The target was an HTH merR-type domain-containing protein from Hyphomicrobiales: MTPSLTTVAACRVAGIHRDRFNEFVAAGAYRCAPSTTAGRARTFAPDDILGISIFRDLMADGMTAAAAGEIACAVAEAAKANPQALAISYVRTWQTATGWTLDGTAHPTDELPAPAEWNSAGERKETITRMMTFNVSLLRDLIAKRIEKERPIIGGEG

The starting design was a 65-residue minibinder: MKAYLVFYVTGGKSRLAIITDDEDEAFRVAYELLEKYPHVFIWESKPTRSGYLSSLPNLIRVKKR

The site centred on a target strand, Thr129 to Asn135, which paired with the binder's fourth strand. The binder's second strand followed the target loop from Thr109 to Pro115, and a binder loop reached a target helix carrying Asp57, Ala60 and Asp61. All structures and binding outcomes here were predicted, not measured. Each design was made from, and compared with, the best one so far, called the parent sequence.

## Design 1: position 52

Replacing the binder's tyrosine 52 with arginine decreased predicted affinity. Tyr52, in the fourth strand, had rested against target Thr133 and shared a backbone hydrogen bond with it. With arginine the binder could not be placed reliably, suggesting that a flexible, charged side chain was a poor substitute for the ring.

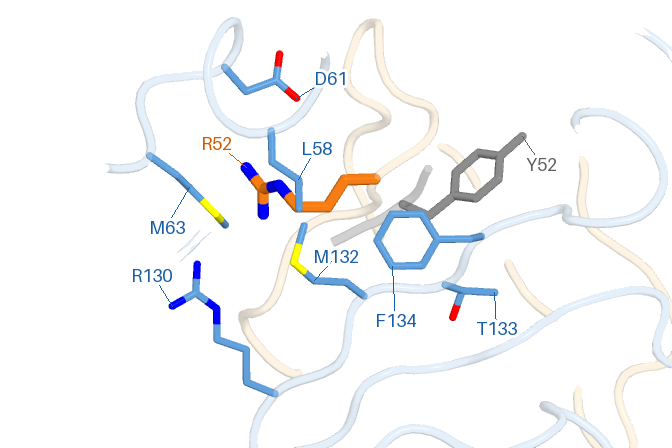
Tyrosine 52 (gray) to arginine (orange), overlaid on the parent's pose, with target residues including Asp61, Met132 and Thr133 in blue. Each close-up shows one of several predicted models, with close polar atoms joined by dashes; the text goes by what most predictions agree on, which may be fewer bonds.

## Design 2: position 52

Tyrosine 52 to asparagine also ranked worse, and gave no dependable complex. Asparagine is neutral, so charge alone could not explain both results. Losing the ring's broad surface against target Thr133 was a plausible common cause.

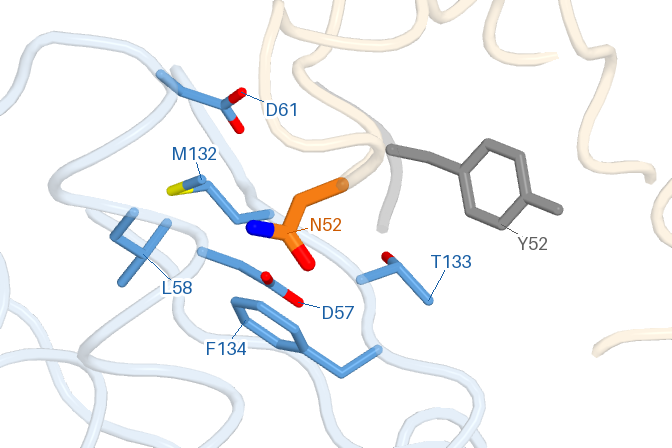
Tyrosine 52 to asparagine, overlaid on the parent's pose near target Met132, Thr133 and Phe134.

## Design 3: position 53

Leucine 53 to glutamate greatly increased predicted affinity, and this design became the parent sequence. Also in the fourth strand, Leu53 had leaned on target Arg130, whereas Glu53 lay against Met132. Binder Ser50 gained a backbone hydrogen bond with target Asn135, extending the strand pairing, while binder Val9 and Arg15 settled against target Ala114 and Asp110, respectively. An acid may suit the surroundings of Arg130 better than leucine does, although no salt bridge appeared here.

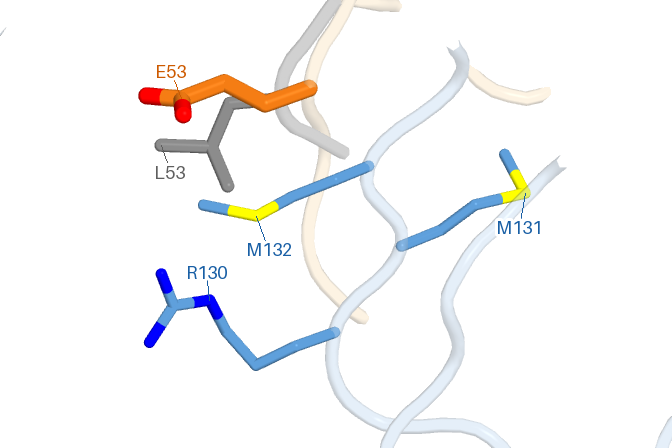
Leucine 53 to glutamate, beside target Arg130, Met131 and Met132.

## Design 4: positions 49, 54 and 56

Together, arginine 49 to glutamate, serine 54 to lysine and leucine 56 to phenylalanine sharply reduced predicted binding. Arg49 had formed a salt bridge with target Asp61, while Ser54 and Leu56 had paired with the backbone of target Met131 and Thr129. No convincing complex remained. Repulsion between Glu49 and the acidic helix may have contributed, but the replacements were not tested separately.

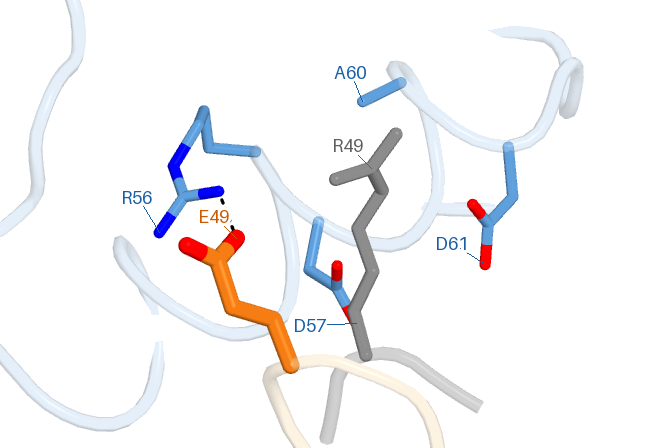
Arginine 49 to glutamate, with target Arg56, Asp57, Ala60 and Asp61.

## Design 5: position 14

With serine 14 changed to glycine, the design was expected to be a weaker binder. This second-strand residue kept its backbone hydrogen bond with target Leu112, but lost its packing there and its hydrogen bond to the backbone of target Pro113. Glycine has no side chain to offer and may also have loosened the strand.

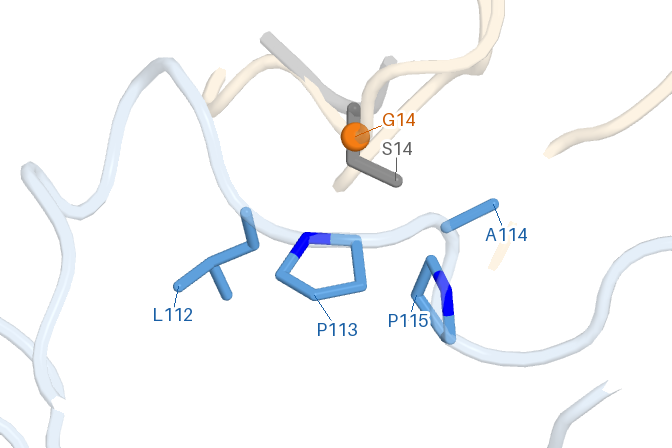
Serine 14 to glycine, along target Leu112 to Pro115.

## Design 6: positions 15, 49 and 55

The combination of arginine 15 to tyrosine, arginine 49 to serine and serine 55 to glutamine ranked far worse. Arg15 had hydrogen-bonded to the backbone of target Asp110, Arg49 had bridged to target Asp61, and Ser55 had only grazed the target strand. The binder's placement became uncertain, perhaps because two positive charges near target acids disappeared at once.

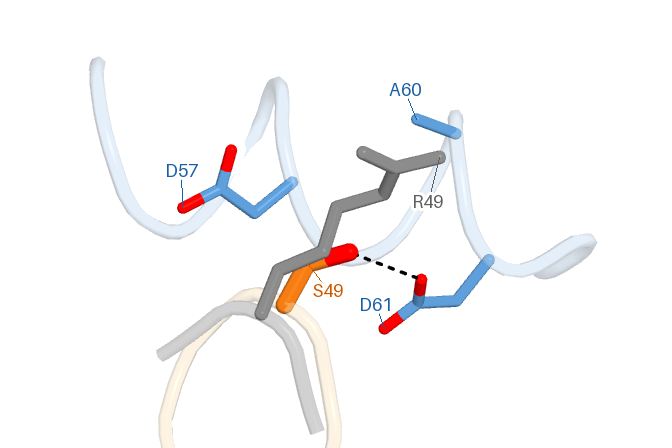
Arginine 49 to serine, with target Asp57, Ala60 and Asp61.

## Design 7: position 5

Leucine 5 to isoleucine, in the first strand, decreased predicted affinity. Leucine had sat against target Thr133, but isoleucine only brushed it and Met131. Binder Phe41 also lost contact with target Trp118, though binder Leu16 gained packing against target Asp110. Branching closer to the backbone probably gave a poorer fit.

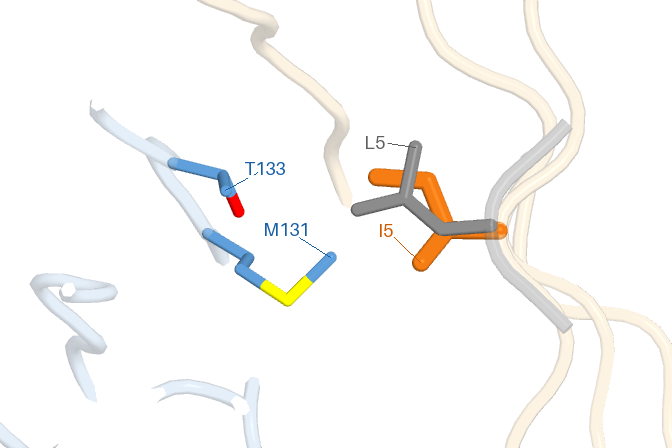
Leucine 5 to isoleucine, near target Met131 and Thr133.

## Design 8: position 41

Phenylalanine 41 to proline improved predicted binding and was carried forward. This loop residue had touched target Pro115 and Trp118, yet proline made no lasting contact. Other interactions also vanished, including the hydrogen bond from binder Ser14 to target Pro113. The contacts did not explain the gain, though proline may have stiffened the loop in a useful shape.

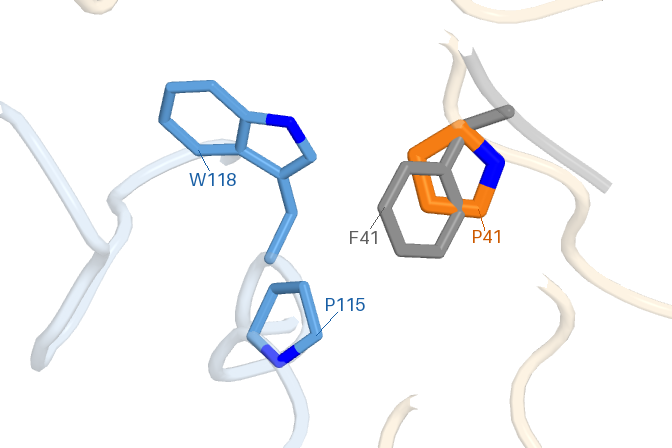
Phenylalanine 41 to proline, with target Pro115 and Trp118.

## Design 9: position 52

Tyrosine 52 to glycine caused a large decrease in predicted affinity, leaving no trustworthy binding arrangement. Glycine could in principle keep the backbone bond to target Thr133, so the likelier problems were lost side-chain packing and a floppier strand.

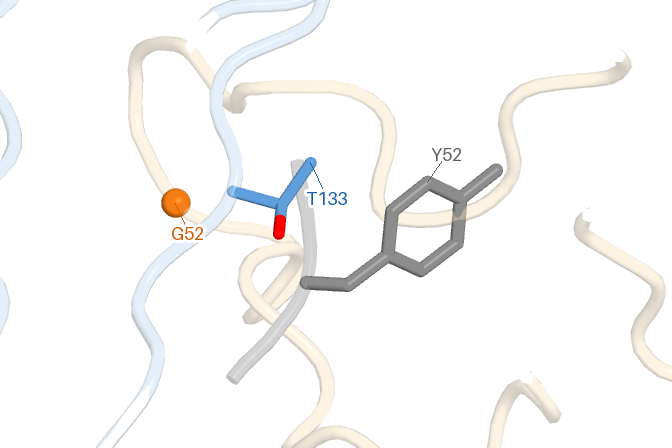
Tyrosine 52 to glycine, overlaid on the parent's pose beside target Thr133.

## Design 10: positions 35, 39 and 46

Glutamate 35 to lysine, histidine 39 to tyrosine and lysine 46 to arginine gave a design expected to be a stronger binder, and all three entered the parent sequence. His39, in a loop, had touched and hydrogen-bonded to target Glu117. Tyr39 instead lay against target Pro115 and hydrogen-bonded to Glu126, a target residue that binder Trp43 and Leu59 now also contacted.

Positions 35, in the helix, and 46, in the third strand, had no consistent contact before or after. Tyrosine, with a ring suited to proline and a hydroxyl suited to glutamate, offered a possible explanation, but its contribution was not isolated.

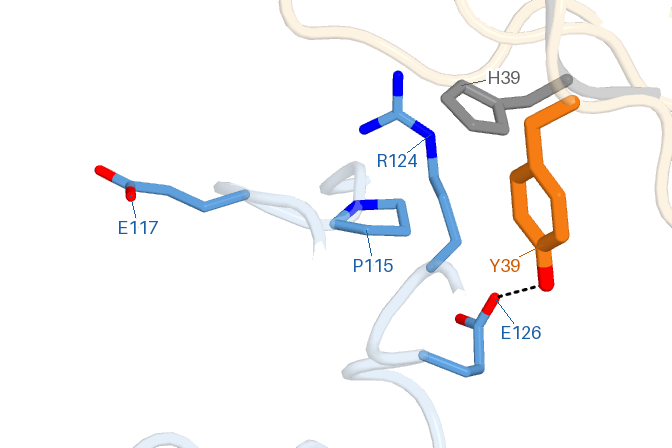
Histidine 39 to tyrosine, among target Pro115, Glu117, Arg124 and Glu126.

## Design 11: position 52

Tyrosine 52 to phenylalanine reduced predicted binding. The backbone bond with target Thr133 survived but the packing did not, and a new salt bridge from binder Glu53 to target Arg130 did not compensate. A ring alone was apparently insufficient, and the hydroxyl may have helped seat it.

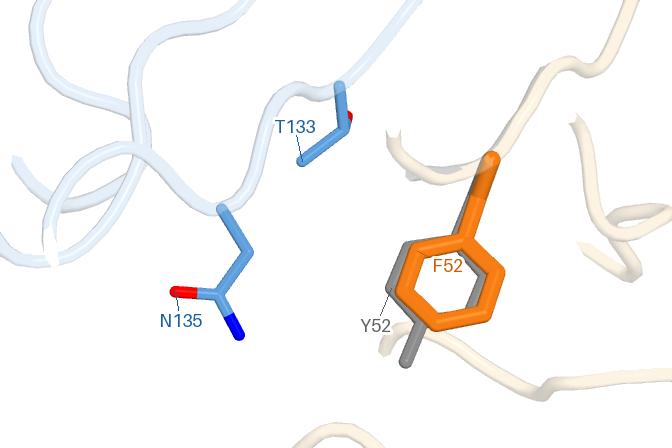
Tyrosine 52 to phenylalanine, beside target Thr133 and Asn135.

## Design 12: positions 10, 38 and 45

Threonine 10 to serine, proline 38 to lysine and serine 45 to alanine left predicted binding essentially unchanged, so the parent sequence stayed. These positions, in the first strand, a loop and the third strand, made no sustained target contact in either form.

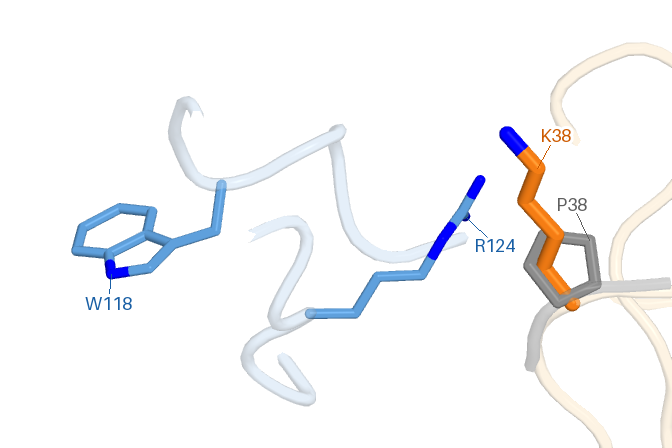
Proline 38 to lysine, with target Trp118 and Arg124.

## Design 13: position 49

Arginine 49 to tyrosine ranked worse. Arginine had stretched across target Asp57, Ala60 and Asp61, hydrogen-bonding to the Ala60 backbone and forming a salt bridge with Asp61. Tyrosine kept only the Asp57 contact, suggesting that this acidic patch favored a long, positive side chain.

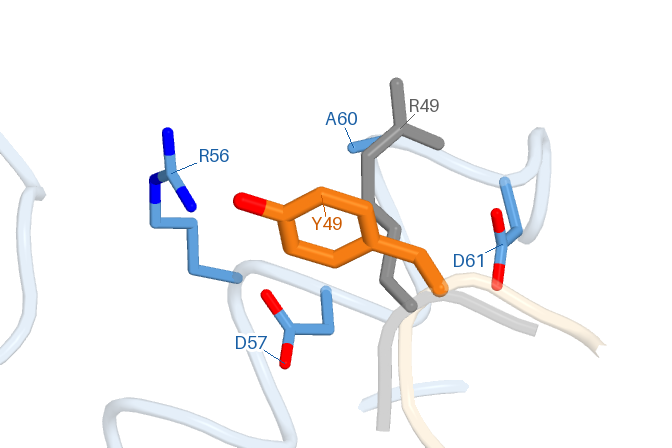
Arginine 49 to tyrosine, with target Arg56, Asp57, Ala60 and Asp61.

## Design 14: positions 38, 40 and 45

When proline 38 to lysine, valine 40 to alanine and serine 45 to alanine were combined, predicted affinity decreased steeply. None of these residues, old or new, steadily engaged the target. However, binder Tyr39 lost its packing against target Pro115, and binder Arg15 its hydrogen bond to target Asp110, although Glu53 again bridged to target Arg130. Changing both loop neighbours of Tyr39 may have unsettled it.

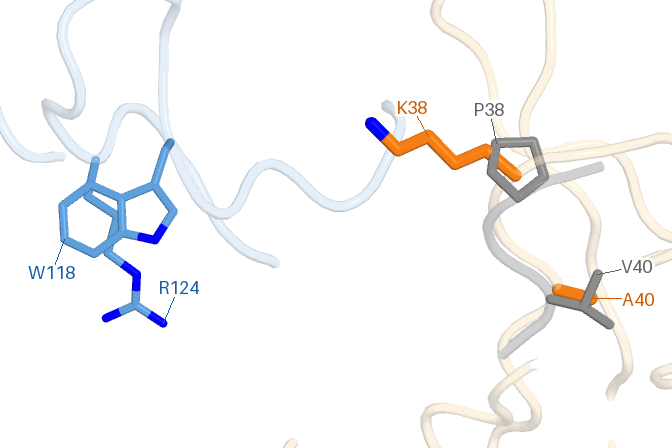
Proline 38 to lysine and valine 40 to alanine, with target Trp118 and Arg124.

## Design 15: positions 10, 27 and 45

A design with threonine 10 to serine, phenylalanine 27 to tyrosine and serine 45 to alanine ranked about level with the parent sequence and was not kept. Like the other two, helix position 27 stayed off the interface. A salt bridge appeared between binder Lys63 and target Glu123, without evident benefit.

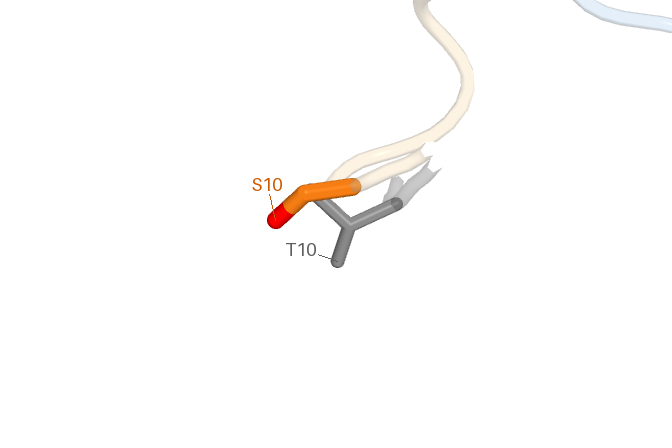
Threonine 10 to serine, with no target residue near enough to show.

## Design 16: positions 10, 40 and 45

After threonine 10 to serine, valine 40 to alanine and serine 45 to alanine, predicted binding was about the same, and the parent sequence was retained. None held a target contact, though binder Glu53 bridged to target Arg130. Ala40 was tolerated here and Lys38 in design 12, so their combination may have caused the loss in design 14. Both tolerated designs also carried Ser10, which left that inference uncertain.

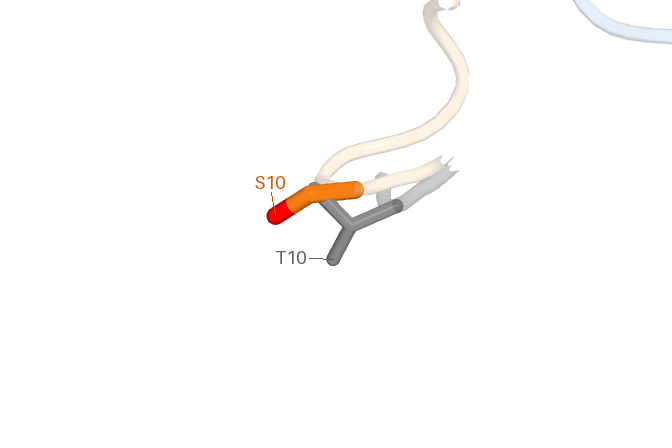
Threonine 10 to serine, with no target residue within drawing range.

## Design 17: positions 5, 7 and 14

Leucine 5 to tyrosine, phenylalanine 7 to tryptophan and serine 14 to phenylalanine produced what was expected to be a much weaker binder. Leu5 had contacted target Thr133, Phe7 had nestled among target Thr109, Leu112 and Met131, and Ser14 had paired with target Leu112. No reliable complex emerged, possibly because three larger side chains overfilled a closely fitted surface.

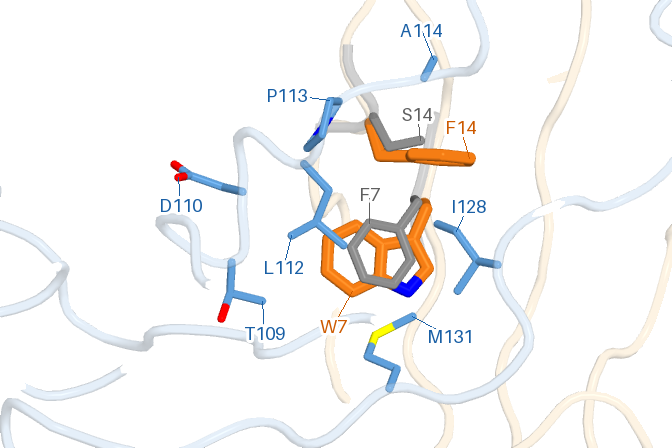
Serine 14 to phenylalanine and phenylalanine 7 to tryptophan, near target Thr109, Leu112, Pro113 and Met131.

## What the predictions favored

The best was design 10, which ranked far better than the start and had a confidently predicted interface. It carried leucine 53 to glutamate, phenylalanine 41 to proline, glutamate 35 to lysine, histidine 39 to tyrosine and lysine 46 to arginine.

Its sequence was: MKAYLVFYVTGGKSRLAIITDDEDEAFRVAYELLKKYPYVPIWESRPTRSGYESSLPNLIRVKKR

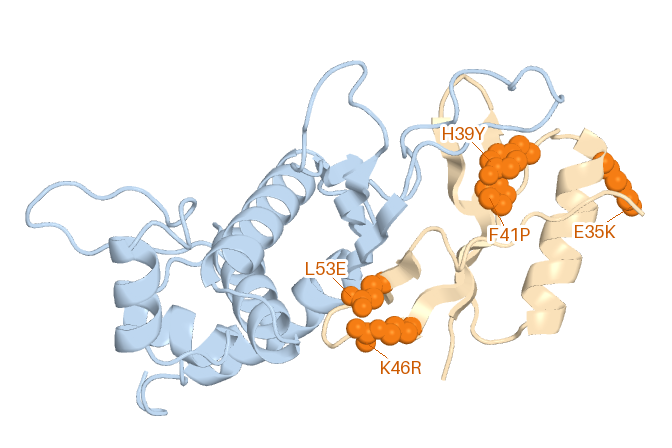
The final complex, with the target pale blue, the binder pale orange and side chains that differ from the start as orange spheres.

The predictions favored a binder that paired its backbone with the target strand through Ser50, Tyr52, Ser54 and Leu56. Tyrosine outranked every alternative tried at 52, and glutamate far outranked leucine at 53. On one side, the target's acidic helix suited the long, positive Arg49. On the other, its loop suited the small, polar Ser14, supported by hydrogen bonds from binder Arg15 and Leu16. The binder's Leu5, Phe7 and Trp43 supplied hydrophobic packing. Proline was preferred to phenylalanine at 41, and Tyr39 was favored as part of a group.

The predictions argued against removing the charge at 49, putting glycine at 14 or 52, using isoleucine at 5, enlarging 5, 7 and 14 together, or changing 38, 40 and 45 together. Extra contacts alone were a poor guide, since several designs gained a salt bridge without any increase in predicted affinity.